# Antibody recognition of a reverse transcriptase zinc-binding domain-containing protein

The target was a reverse transcriptase zinc-binding domain-containing protein from the PACMAD clade.

Target sequence: MECQTSISGDASSGQYSSKSTYDMLFLGSTSFGAFERVWKSWAPSKCSFFLWLAMHSRCWTADRLAKRGLPHPIACPLCDQEEETIQHLLISCVFARQFWYLLLRRSGLPNLSPDNALCSLKDWWSRAVEKVPRDLQSGFNSLVILGAWSLWRHRNDCVFNGRSPSLASVLTLAGDELRMWCLAGAKRLNLLSAVVFVFDPG

Starting antibody Fv, with heavy and light chains each numbered sequentially: VH: EVQLVESGGGLVQPGGSLRLSCAASGFTFDGIEMNWVRQAPGKGLEWVGFIVDFDNLETTEYSTSVKGRFTISRDNSKNTLYLQMNSLRAEDTAVYYCARTDGRSMRFFWGQGTLVTVSS VL: DIQMTQSPSSLSASVGDRVTITCRASSSVTNVHWYQQKPGKAPKLLIYDTSKLESGVPSRFSGSGSGTDYTLTISSLQPEDFATYYCQQNNFVPPTFGQGTKLEIK

The predicted pose of the binder on its target:
């Protein structure tokens, strides 16, 4: 799936993407780590663009539609408990937090999941990567992009195809994506997915 | 003080069923990953499975040796973990421990165990 | 699954001896935990996160290691240290344990 609502349906999505790339190139040193994590990590371009939009709160969630006076769902389509924002959807939502717990647990990186409902995607990612062994940090960054992309795809499936939220379904989606990214050349990510294999790639 | 007390062990015939309970106290039970681990007589520790949940969104994982026969569940209102064992076999004979996973270090805090004997 | 292999499987030692038990993972993990188990009792946590001492555990116990190779050391054995010791990885599902090291009085 593509980085969608901002890109597929809104003239500002093209301008938004161009402006975001430009802003990224001129950001100061405190933002450079976020730039490297998104654009230097192995991920399909559409997933990296999605992640960058999400970090700047530019995805078309219910709160953005409400600001423009458009029809919108009242609550988060995954948890049905709080207003949907992109930061809620990806990080603070109870569904998202359980997804991150299980994804990271299965990838050999337990206890890194978001545990603070007020945490933003950028803040959580910055703190989590510092706790990851250095040789696994590159793969972890790809996994964050993959996980966020998988949540977004599942959210869109619930909103546009009428599916009920399913933790099993989004974990299956993430596992399938993980396998495909590794087959396509995500070698550092593959270190995390191969739970019985290499620690020190040399 | 964290306490985990297992009960429900006993003698059962092959093919039978048994339900174990683990009463938990001294910590907030909701949101904690809870495990069952077994130890056959004179043998080492074998993980059986875990359950974790947030706001009743439960996820379980099982070892291949018990998948399809055992079911882990919990009742957060009673601070109690359960293990439903069906289609029991002689090799399921063991002391069964419940264990709490510490969310920061992933270490286990153990109960005292309950003996299950599967014998004709 | 990550297999944890302990060496030795059993060991005889005298009070006052220094003892080292090793644990090797079949692929890299980021830390291990060590448990002590006495006959008829549940496992008891000694060391977590490779080297951190659990509250109430005597300082004669220590742990070290990284990657695939981890050790538990008892610097001066006491009579109450004769037990079976297990290492555990819980970085990956399923959590797995070493087969155990039985420490006996000589």
């Amino acid at each position: 799936m593509e980085c969608q609502t901002s890109i597929s349906g809104d003239a500002s999505s093209g301008q938004y993407s161009s402006k975001s790339t430009y802003d990224m190139l001129f950001l100061g040193s405190t933002s450079f780590g976020a730039f490297e994590r998104v654009w230097k990590s192995w991920a399909p371009s559409k997933c990296s663009f999605f992640l960058w939009l999400a970090m700047h709160s530019r995805c078309w969630t219910a709160d953005r539609l409400a600001k423009r006076g458009l029809p919108h769902p009242i609550a988060c389509p995954l948890c049905d408990q709080e207003e949907e924002t992109i930061q809620h959807l990806l990080i603070s939502c109870v569904f998202a937090r359980q997804f991150w717990y299980l994804l990271l647990r299965r990838s050999g990186l337990p206890n890194l999941s978001p545990d603070n409902a007020l945490c933003s995607l950028k803040d959580w990612w910055s703190r989590a990567v510092e706790k990851v062994p250095r040789d696994l940090q590159s793969g972890f960054n790809s996994l964050v992009i993959l996980g966020a992309w998988s949540l977004w795809r599942h959210r869109n499936d619930c909103v546009f195809n009428g599916r009920s939220p399913s933790l099993a379904s989004v974990l299956t989606l993430a596992g399938d994506e993980l396998r495909m990214w590794c087959l396509a050349g995500a070698k550092r990510l593959n270190l995390l997915s191969a739970v019985v294999f290499v620690f020190d790639p040399g | 003080e964290v306490q985990l007390v297992e009960s429900g062990g006993g003698l059962v015939q092959p093919g039978g069923s048994l339900r174990l309970s683990c009463a938990a106290s001294g910590f907030t039970f909701d949101g904690i990953e809870m495990n069952w681990v077994r130890q056959a007589p004179g043998k080492g520790l074998e993980w059986v499975g875990f359950i974790v949940d947030f706001d009743n969104l439960e996820t379980t994982e099982y070892s291949t040796s018990v998948k399809g026969r055992f079911t882990i569940s919990r009742d957060n209102s009673k601070n109690t973990l359960y293990l439903q064992m069906n289609s029991l076999r002689a090799e399921d004979t063991a002391v069964y421990y419940c264990a709490r996973t510490d969310g920061r270090s992933m270490r286990f805090f153990w109960g005292q165990g309950t003996l299950v004997t599967v014998s004709s | 699954d990550i297999q944890m292999t302990q060496s030795p499987s059993s060991l005889s030692a005298s009070v006052g001896d220094r003892v080292t038990i090793t644990c090797r993972a079949s692929s890299s993990v980021t830390n291990v935990h060590w448990y002590q188990q006495k006959p008829g009792k549940a496992p008891k946590l000694l060391i977590y996160d490779t080297s951190k001492l659990e509250s109430g555990v005597p300082s004669r116990f220590s742990g070290s290691g990284s990657g695939t190779d981890y050790t538990l050391t008892i610097s001066s054995l006491q009579p109450e240290d004769f037990a079976t010791y297990y290492c555990q990885q819980n970085n990956f599902v399923p959590p797995t344990f070493g087969q155990g090291t039985k420490l006996e009085i000589k």

All structures and effects on binding were predicted by computation, and none was measured by experiment.

## Design 1

The mutations were heavy Val52 to Met and light Pro95 to Trp. The valine had packed on target Tyr101, while the proline only grazed target Arg105.

Together they were predicted to lower affinity sharply. No reliable complex emerged. Both replacements were larger and may have crowded the interface, but their effects could not be separated.

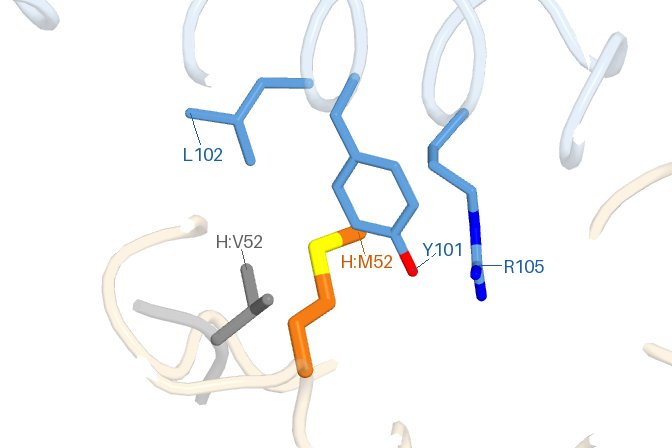
Heavy Val52 to Met beside target Tyr101, Leu102 and Arg105, with the old side chain gray, the new one orange and the target's residues blue. The close-ups each come from a single predicted structure, whose polar contacts are dashed; the text goes by what most predictions agree on, which may be fewer bonds.

## Design 2

This design changed heavy Val52 to Ser, heavy Ser105 to His and light Ser27 to Arg. The valine had rested on target Tyr101, and heavy Ser105 had brushed target Asn111. Light Ser27 had hydrogen-bonded to the target's Val195 backbone and packed on its Phe197.

Against the starting antibody, still the best design so far, this was probably a far weaker binder. Its placement was uncertain. Exchanging valine for a small polar residue may have cost hydrophobic contact, although either other mutation could have been responsible.

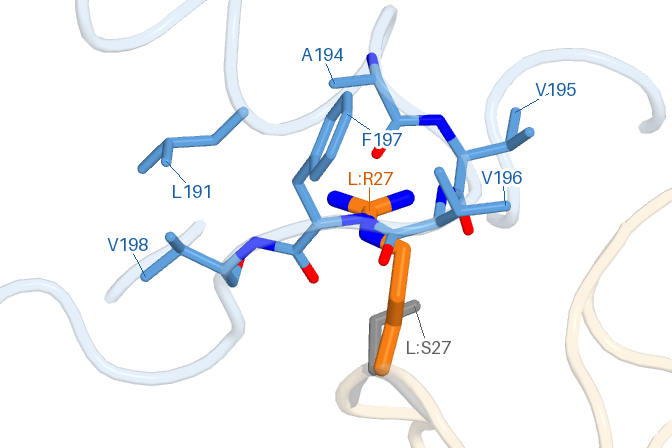
Light Ser27 to Arg, overlaid on the earlier pose, near target Val195 and Phe197.

## Design 3

The mutations were heavy Asp55 to Leu, heavy Ser105 to Thr and light Asn90 to Trp. The aspartate had skimmed target Gln81 and Val94, and the serine target Asn111. The asparagine had hydrogen-bonded to target Arg105, partly through backbone.

Predicted binding fell far below the best design so far, and no dependable pose was found. Tryptophan was a plausible culprit, since its bulky ring cannot reproduce the bonding of a small amide.

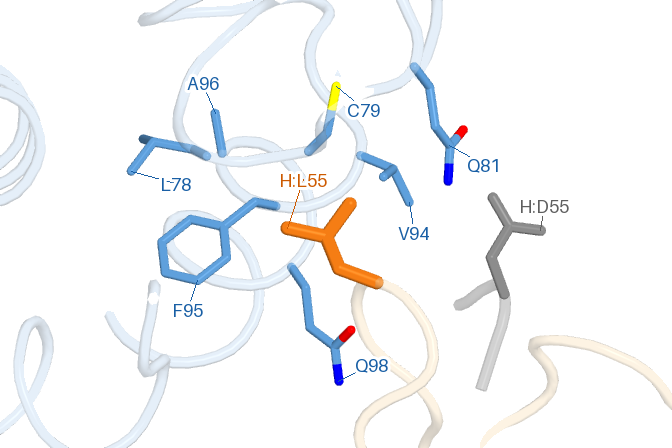
Heavy Asp55 to Leu, overlaid on the earlier pose, near target Gln81 and Val94.

## Design 4

Here the changes were heavy Leu57 to His and light Pro95 to Tyr. The leucine had packed on target Gln98, and the proline had lain at the edge of target Arg105.

The computed consequence was much poorer binding, with no convincing docked structure. An aromatic residue at light 95 had now failed twice, hinting at limited room, though it was never tested alone.

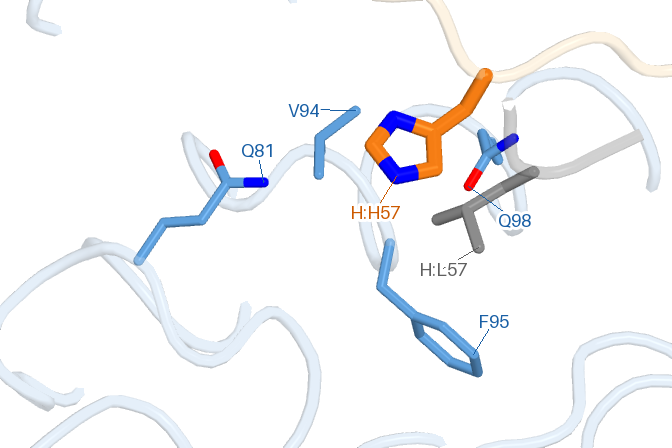
Heavy Leu57 to His among target Gln81, Val94, Phe95 and Gln98.

## Design 5

This design combined heavy Gly103 to Trp with light Phe92 to Gln. The glycine had scarcely met target Asn111, whereas the phenylalanine had covered target Ser107, Gly108 and Val195.

The mutant was expected to bind far less tightly than the best design so far. It could not be positioned reliably. Either the loss of a flat packing surface or the bulk added in place of glycine might have accounted for this.

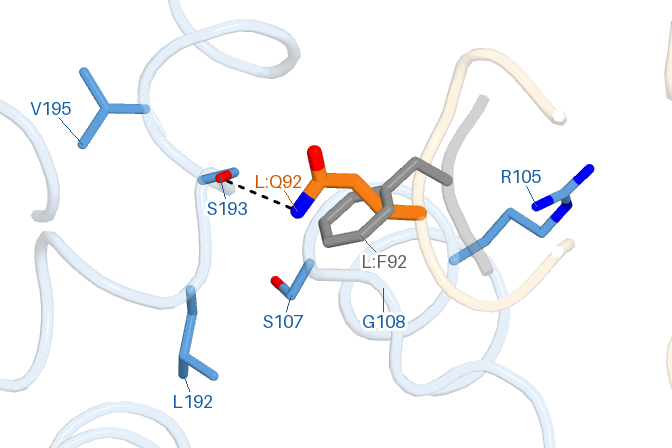
Light Phe92 to Gln near target Ser107, Gly108 and Val195.

## Design 6

The mutations were heavy Leu57 to Tyr and light Thr30 to Arg. The leucine had leaned on target Gln98, and the threonine on target Pro133.

The pair raised predicted affinity and was carried forward. Heavy Tyr57 packed on target Val94 and hydrogen-bonded to target Gln81, while light Arg30 lay against target Gly108 and bonded to its backbone. Heavy Phe50 gained packing on target Leu102, although light Asn90 lost its backbone bond to target Arg105. Both new side chains probably helped by reaching polar partners beyond their predecessors' range.

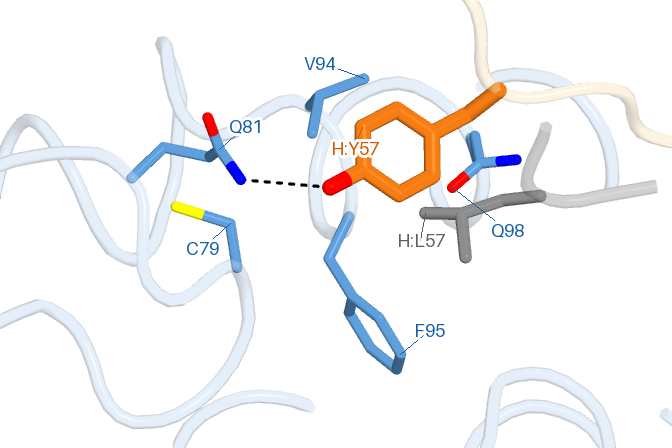
Heavy Leu57 to Tyr near target Gln81, Val94 and Gln98.

## Design 7

This design changed heavy Glu33 to Asp and light Val93 to Arg. The glutamate had hydrogen-bonded to target Tyr101 and formed a salt bridge with target Arg105. The valine had packed on target Arg105 and Arg106.

Compared with design 6, this was probably a much weaker binder, and its orientation remained unresolved. Aspartate kept the charge but may have been too short, while the new arginine risked repulsion from the target's arginines.

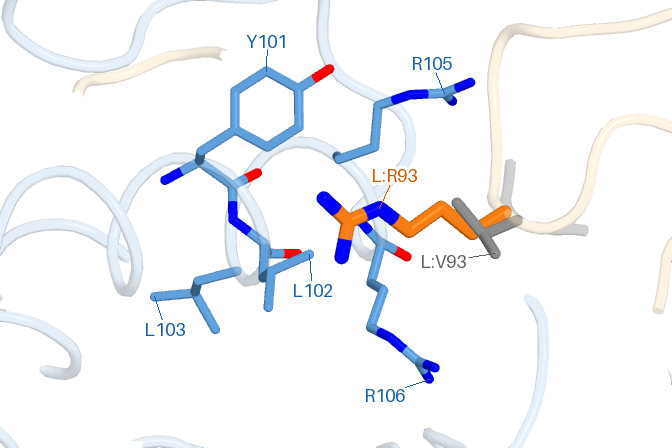
Light Val93 to Arg, overlaid on the earlier pose, near target Arg105 and Arg106.

## Design 8

The changes were heavy Tyr57 to Trp and light Phe92 to Ile. The tyrosine had engaged target Gln81 and Val94, and the phenylalanine target Ser107 and Gly108.

Modelled binding dropped steeply relative to the best design so far, leaving no trustworthy complex. Tryptophan lacked tyrosine's hydroxyl and isoleucine lacked a flat ring, so either may have fitted poorly despite being hydrophobic.

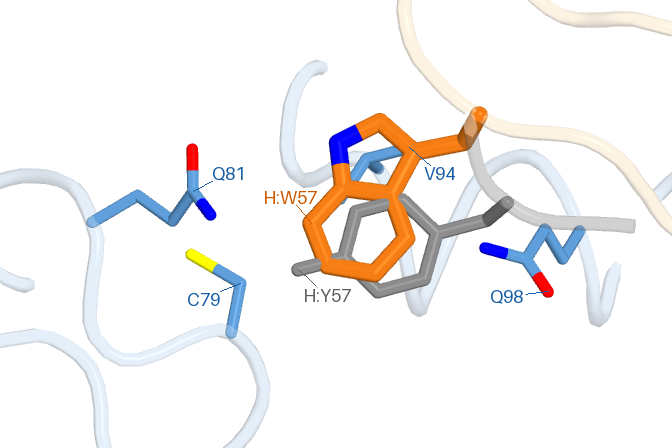
Heavy Tyr57 to Trp near target Cys79, Gln81, Val94 and Gln98.

## Design 9

The mutations were heavy Asp55 to Phe and heavy Glu58 to Arg. In design 6, the aspartate had formed a salt bridge with target Arg97, while the glutamate had only grazed target Gln98.

The predicted result was a large loss of binding. Heavy Phe55 packed on target Val94 and Arg97, but heavy Arg58 found no lasting partner. The hydrogen bonds from heavy Tyr57 and light Arg30 disappeared, as did heavy Phe50's packing. Making this loop more positive near an arginine-rich helix may have unsettled the wider interface.

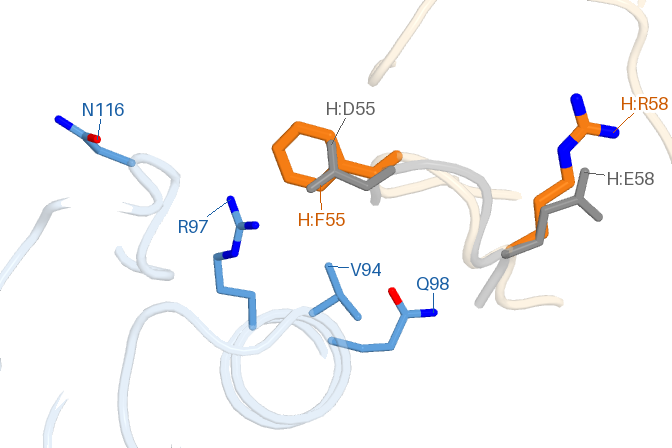
Heavy Asp55 to Phe and heavy Glu58 to Arg near target Val94, Arg97 and Gln98.

## Design 10

This design combined heavy Asn56 to Pro, heavy Gly103 to Lys and light Val93 to Leu. The asparagine had made no stable contact, the glycine had brushed target Asn111, and the valine had packed on target Arg105 and Arg106.

The mutant was expected to bind more tightly than design 6 and replaced it. Heavy Pro56 grazed target Val94, heavy Lys103 made a backbone hydrogen bond to target Asn111, and light Leu93 packed on target Arg105. Light Asn90 recovered its backbone bond. Heavy Asp55 lost its salt bridge, which thus appeared dispensable. Proline may have stiffened its loop, but no single mutation could be credited.

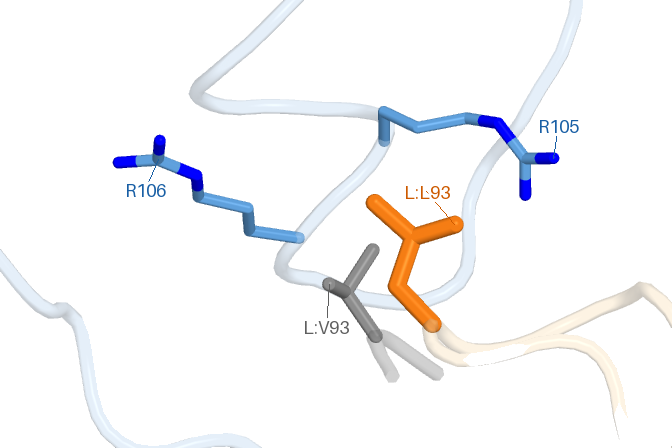
Light Val93 to Leu beside target Arg105 and Arg106.

## Design 11

The mutations were heavy Val52 to Ile and heavy Arg104 to Pro. The valine had packed on target Tyr101, and the arginine's backbone had bonded to target Asn111.

These changes raised predicted affinity, giving a new best design so far. Both interactions survived, suggesting that the arginine side chain was unnecessary. Heavy Lys103 traded its bond to target Asn111 for one to target Tyr101, heavy Pro56 packed on target Gln81, and heavy Lys67 lost a salt bridge with target Asp200. The new proline perhaps held its backbone in a favorable shape.

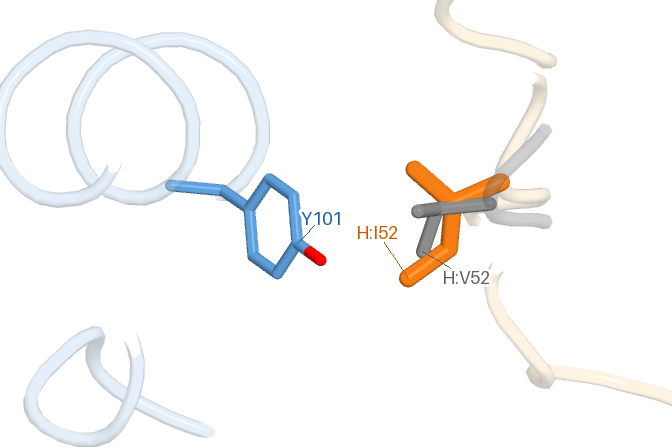
Heavy Val52 to Ile beside target Tyr101.

## Design 12

The heavy chain changed at Ile52 to Val, Tyr57 to Phe, Lys103 to His and Pro104 to Asp. The isoleucine and lysine had contacted target Tyr101, the tyrosine target Gln81 and Val94, and the proline target Asn111.

Beside design 11, this was probably the weaker binder. Heavy Val52 and Phe57 maintained their packing, but the bond to target Gln81 vanished with the hydroxyl. Heavy His103 bonded through its backbone to target Asn111 instead of reaching target Tyr101, and heavy Asp104 barely met that asparagine. The lost hydrogen bonds may have outweighed the new one.

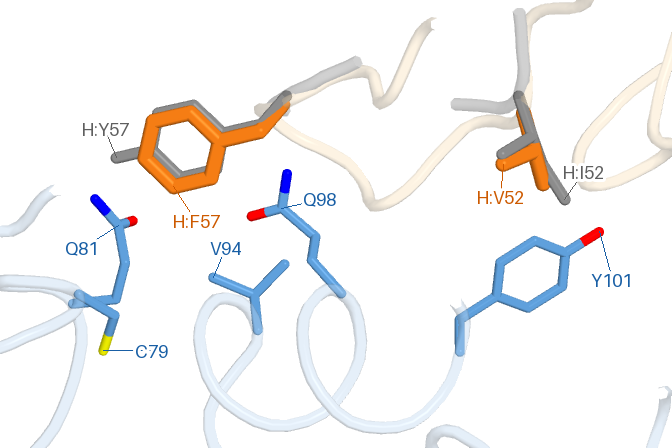
Heavy Tyr57 to Phe and heavy Ile52 to Val near target Gln81, Val94 and Tyr101.

## Design 13

The mutations were heavy Phe50 to Leu, heavy Ile52 to Val, heavy Glu58 to Thr and light Asn91 to Tyr. The phenylalanine had packed on target Leu102 and the isoleucine on target Tyr101. The glutamate had skimmed target Gln98, and the asparagine target Arg105 and the Gly108 to Pro110 loop.

Predicted binding rose above design 11, and all four mutations were kept. Light Tyr91 packed on target Gly108 and Pro110, while light Arg30 added a bond to the target's Ser107 backbone and packing on its Leu136. Heavy Val52 stayed on target Tyr101, which heavy Lys103 no longer bonded, and heavy Leu50 and Thr58 made only marginal contact. Better coverage of the target loop was a plausible, though untested, source of the gain.

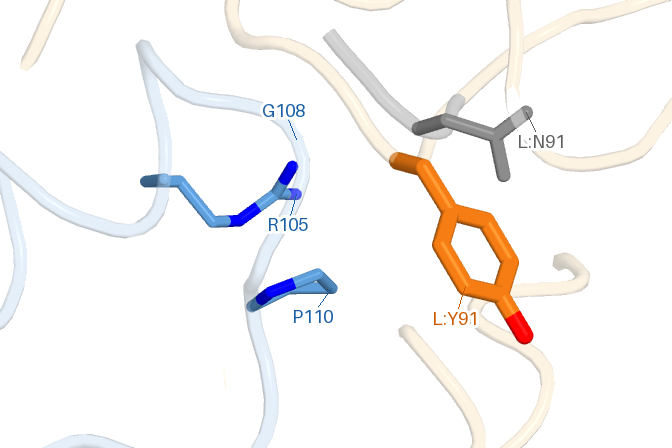
Light Asn91 to Tyr near target Arg105, Gly108 and Pro110.

## Design 14

This design changed heavy Phe54 to Tyr and heavy Pro104 to Val. The phenylalanine had packed on target Arg97, Gln98 and Tyr101, and the proline's backbone had bonded to target Asn111.

In the model, binding worsened relative to design 13. Heavy Tyr54 kept the same packing partners without gaining a hydrogen bond. Heavy Val104 lost the bond to target Asn111, and heavy Tyr57 lost its bond to target Gln81 despite extra packing. The same bonds had disappeared in design 12, suggesting that they mattered.

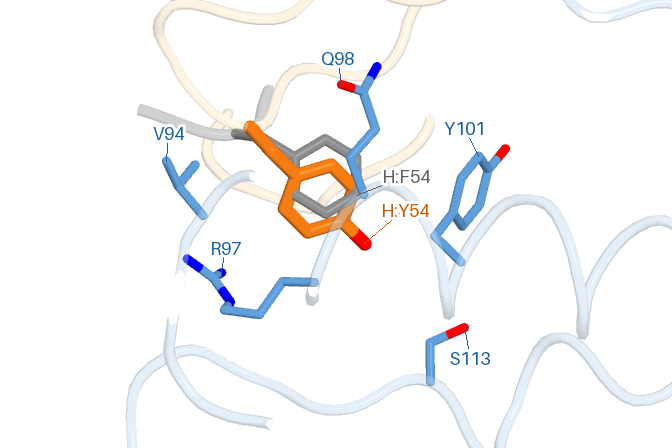
Heavy Phe54 to Tyr near target Arg97, Gln98 and Tyr101.

## Design 15

The mutations were heavy Val52 to Tyr, heavy Phe54 to Pro, heavy Thr59 to Asp and light Phe92 to Trp. All three heavy residues had packed on target Tyr101, with the phenylalanine also covering target Arg97 and Gln98, and the threonine touching target Leu102 and bonding to target Gln98. Light Phe92 had rested on target Ser107, Gly108 and Ser193.

The mutant was expected to bind far more weakly than the best design so far. No credible pose remained, perhaps because so much of the surface around target Tyr101 had been reshaped at once.

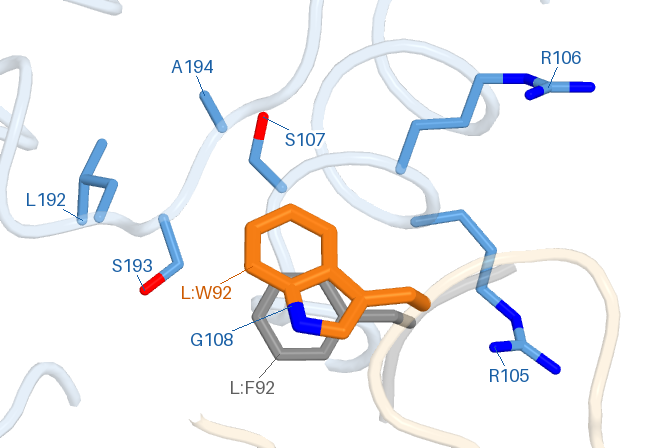
Light Phe92 to Trp, overlaid on the earlier pose, near target Ser107, Gly108 and Ser193.

## What the predictions favored

Design 13 was the best overall, with a confidently modelled interface and far better predicted binding than the start.

Final sequence: VH: EVQLVESGGGLVQPGGSLRLSCAASGFTFDGIEMNWVRQAPGKGLEWVGLIVDFDPYTTTEYSTSVKGRFTISRDNSKNTLYLQMNSLRAEDTAVYYCARTDKPSMRFFWGQGTLVTVSS VL: DIQMTQSPSSLSASVGDRVTITCRASSSVRNVHWYQQKPGKAPKLLIYDTSKLESGVPSRFSGSGSGTDYTLTISSLQPEDFATYYCQQNYFLPPTFGQGTKLEIK

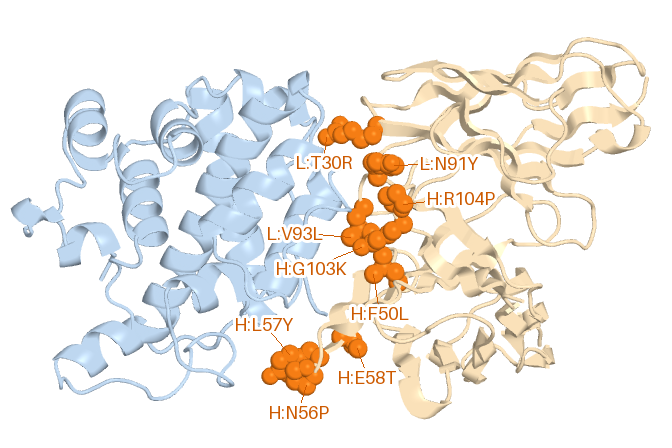
The final complex, with the target pale blue, the binder pale orange and side chains that differ from the start as orange spheres.

Along the target helix from Val94 to Arg106, the predictions favored Val or Ile at heavy 52, a phenyl ring at heavy 54 and Thr at heavy 59, all around target Tyr101. Heavy Tyr57 supplied both a ring for target Val94 and a hydroxyl for target Gln81. Glutamates at heavy 33 and 61 paired with target Arg105 and Arg106, supported by hydrogen-bonding light Asn90 and nonpolar light Leu93.

The target's following loop favored aromatic cover from light Tyr91 and Phe92, packing from heavy Met106, and the long reach of light Arg30 to its backbone. At heavy 104, proline or arginine preserved the backbone bond to target Asn111, whereas Asp and Val did not.

The predictions disfavored designs that shortened heavy Glu33, put arginine at light 93 or heavy 58, replaced heavy Tyr57 or light Phe92, or added bulky rings at heavy 52, light 90 or light 95. Because every mutation came with others, these preferences remained inferences from combinations.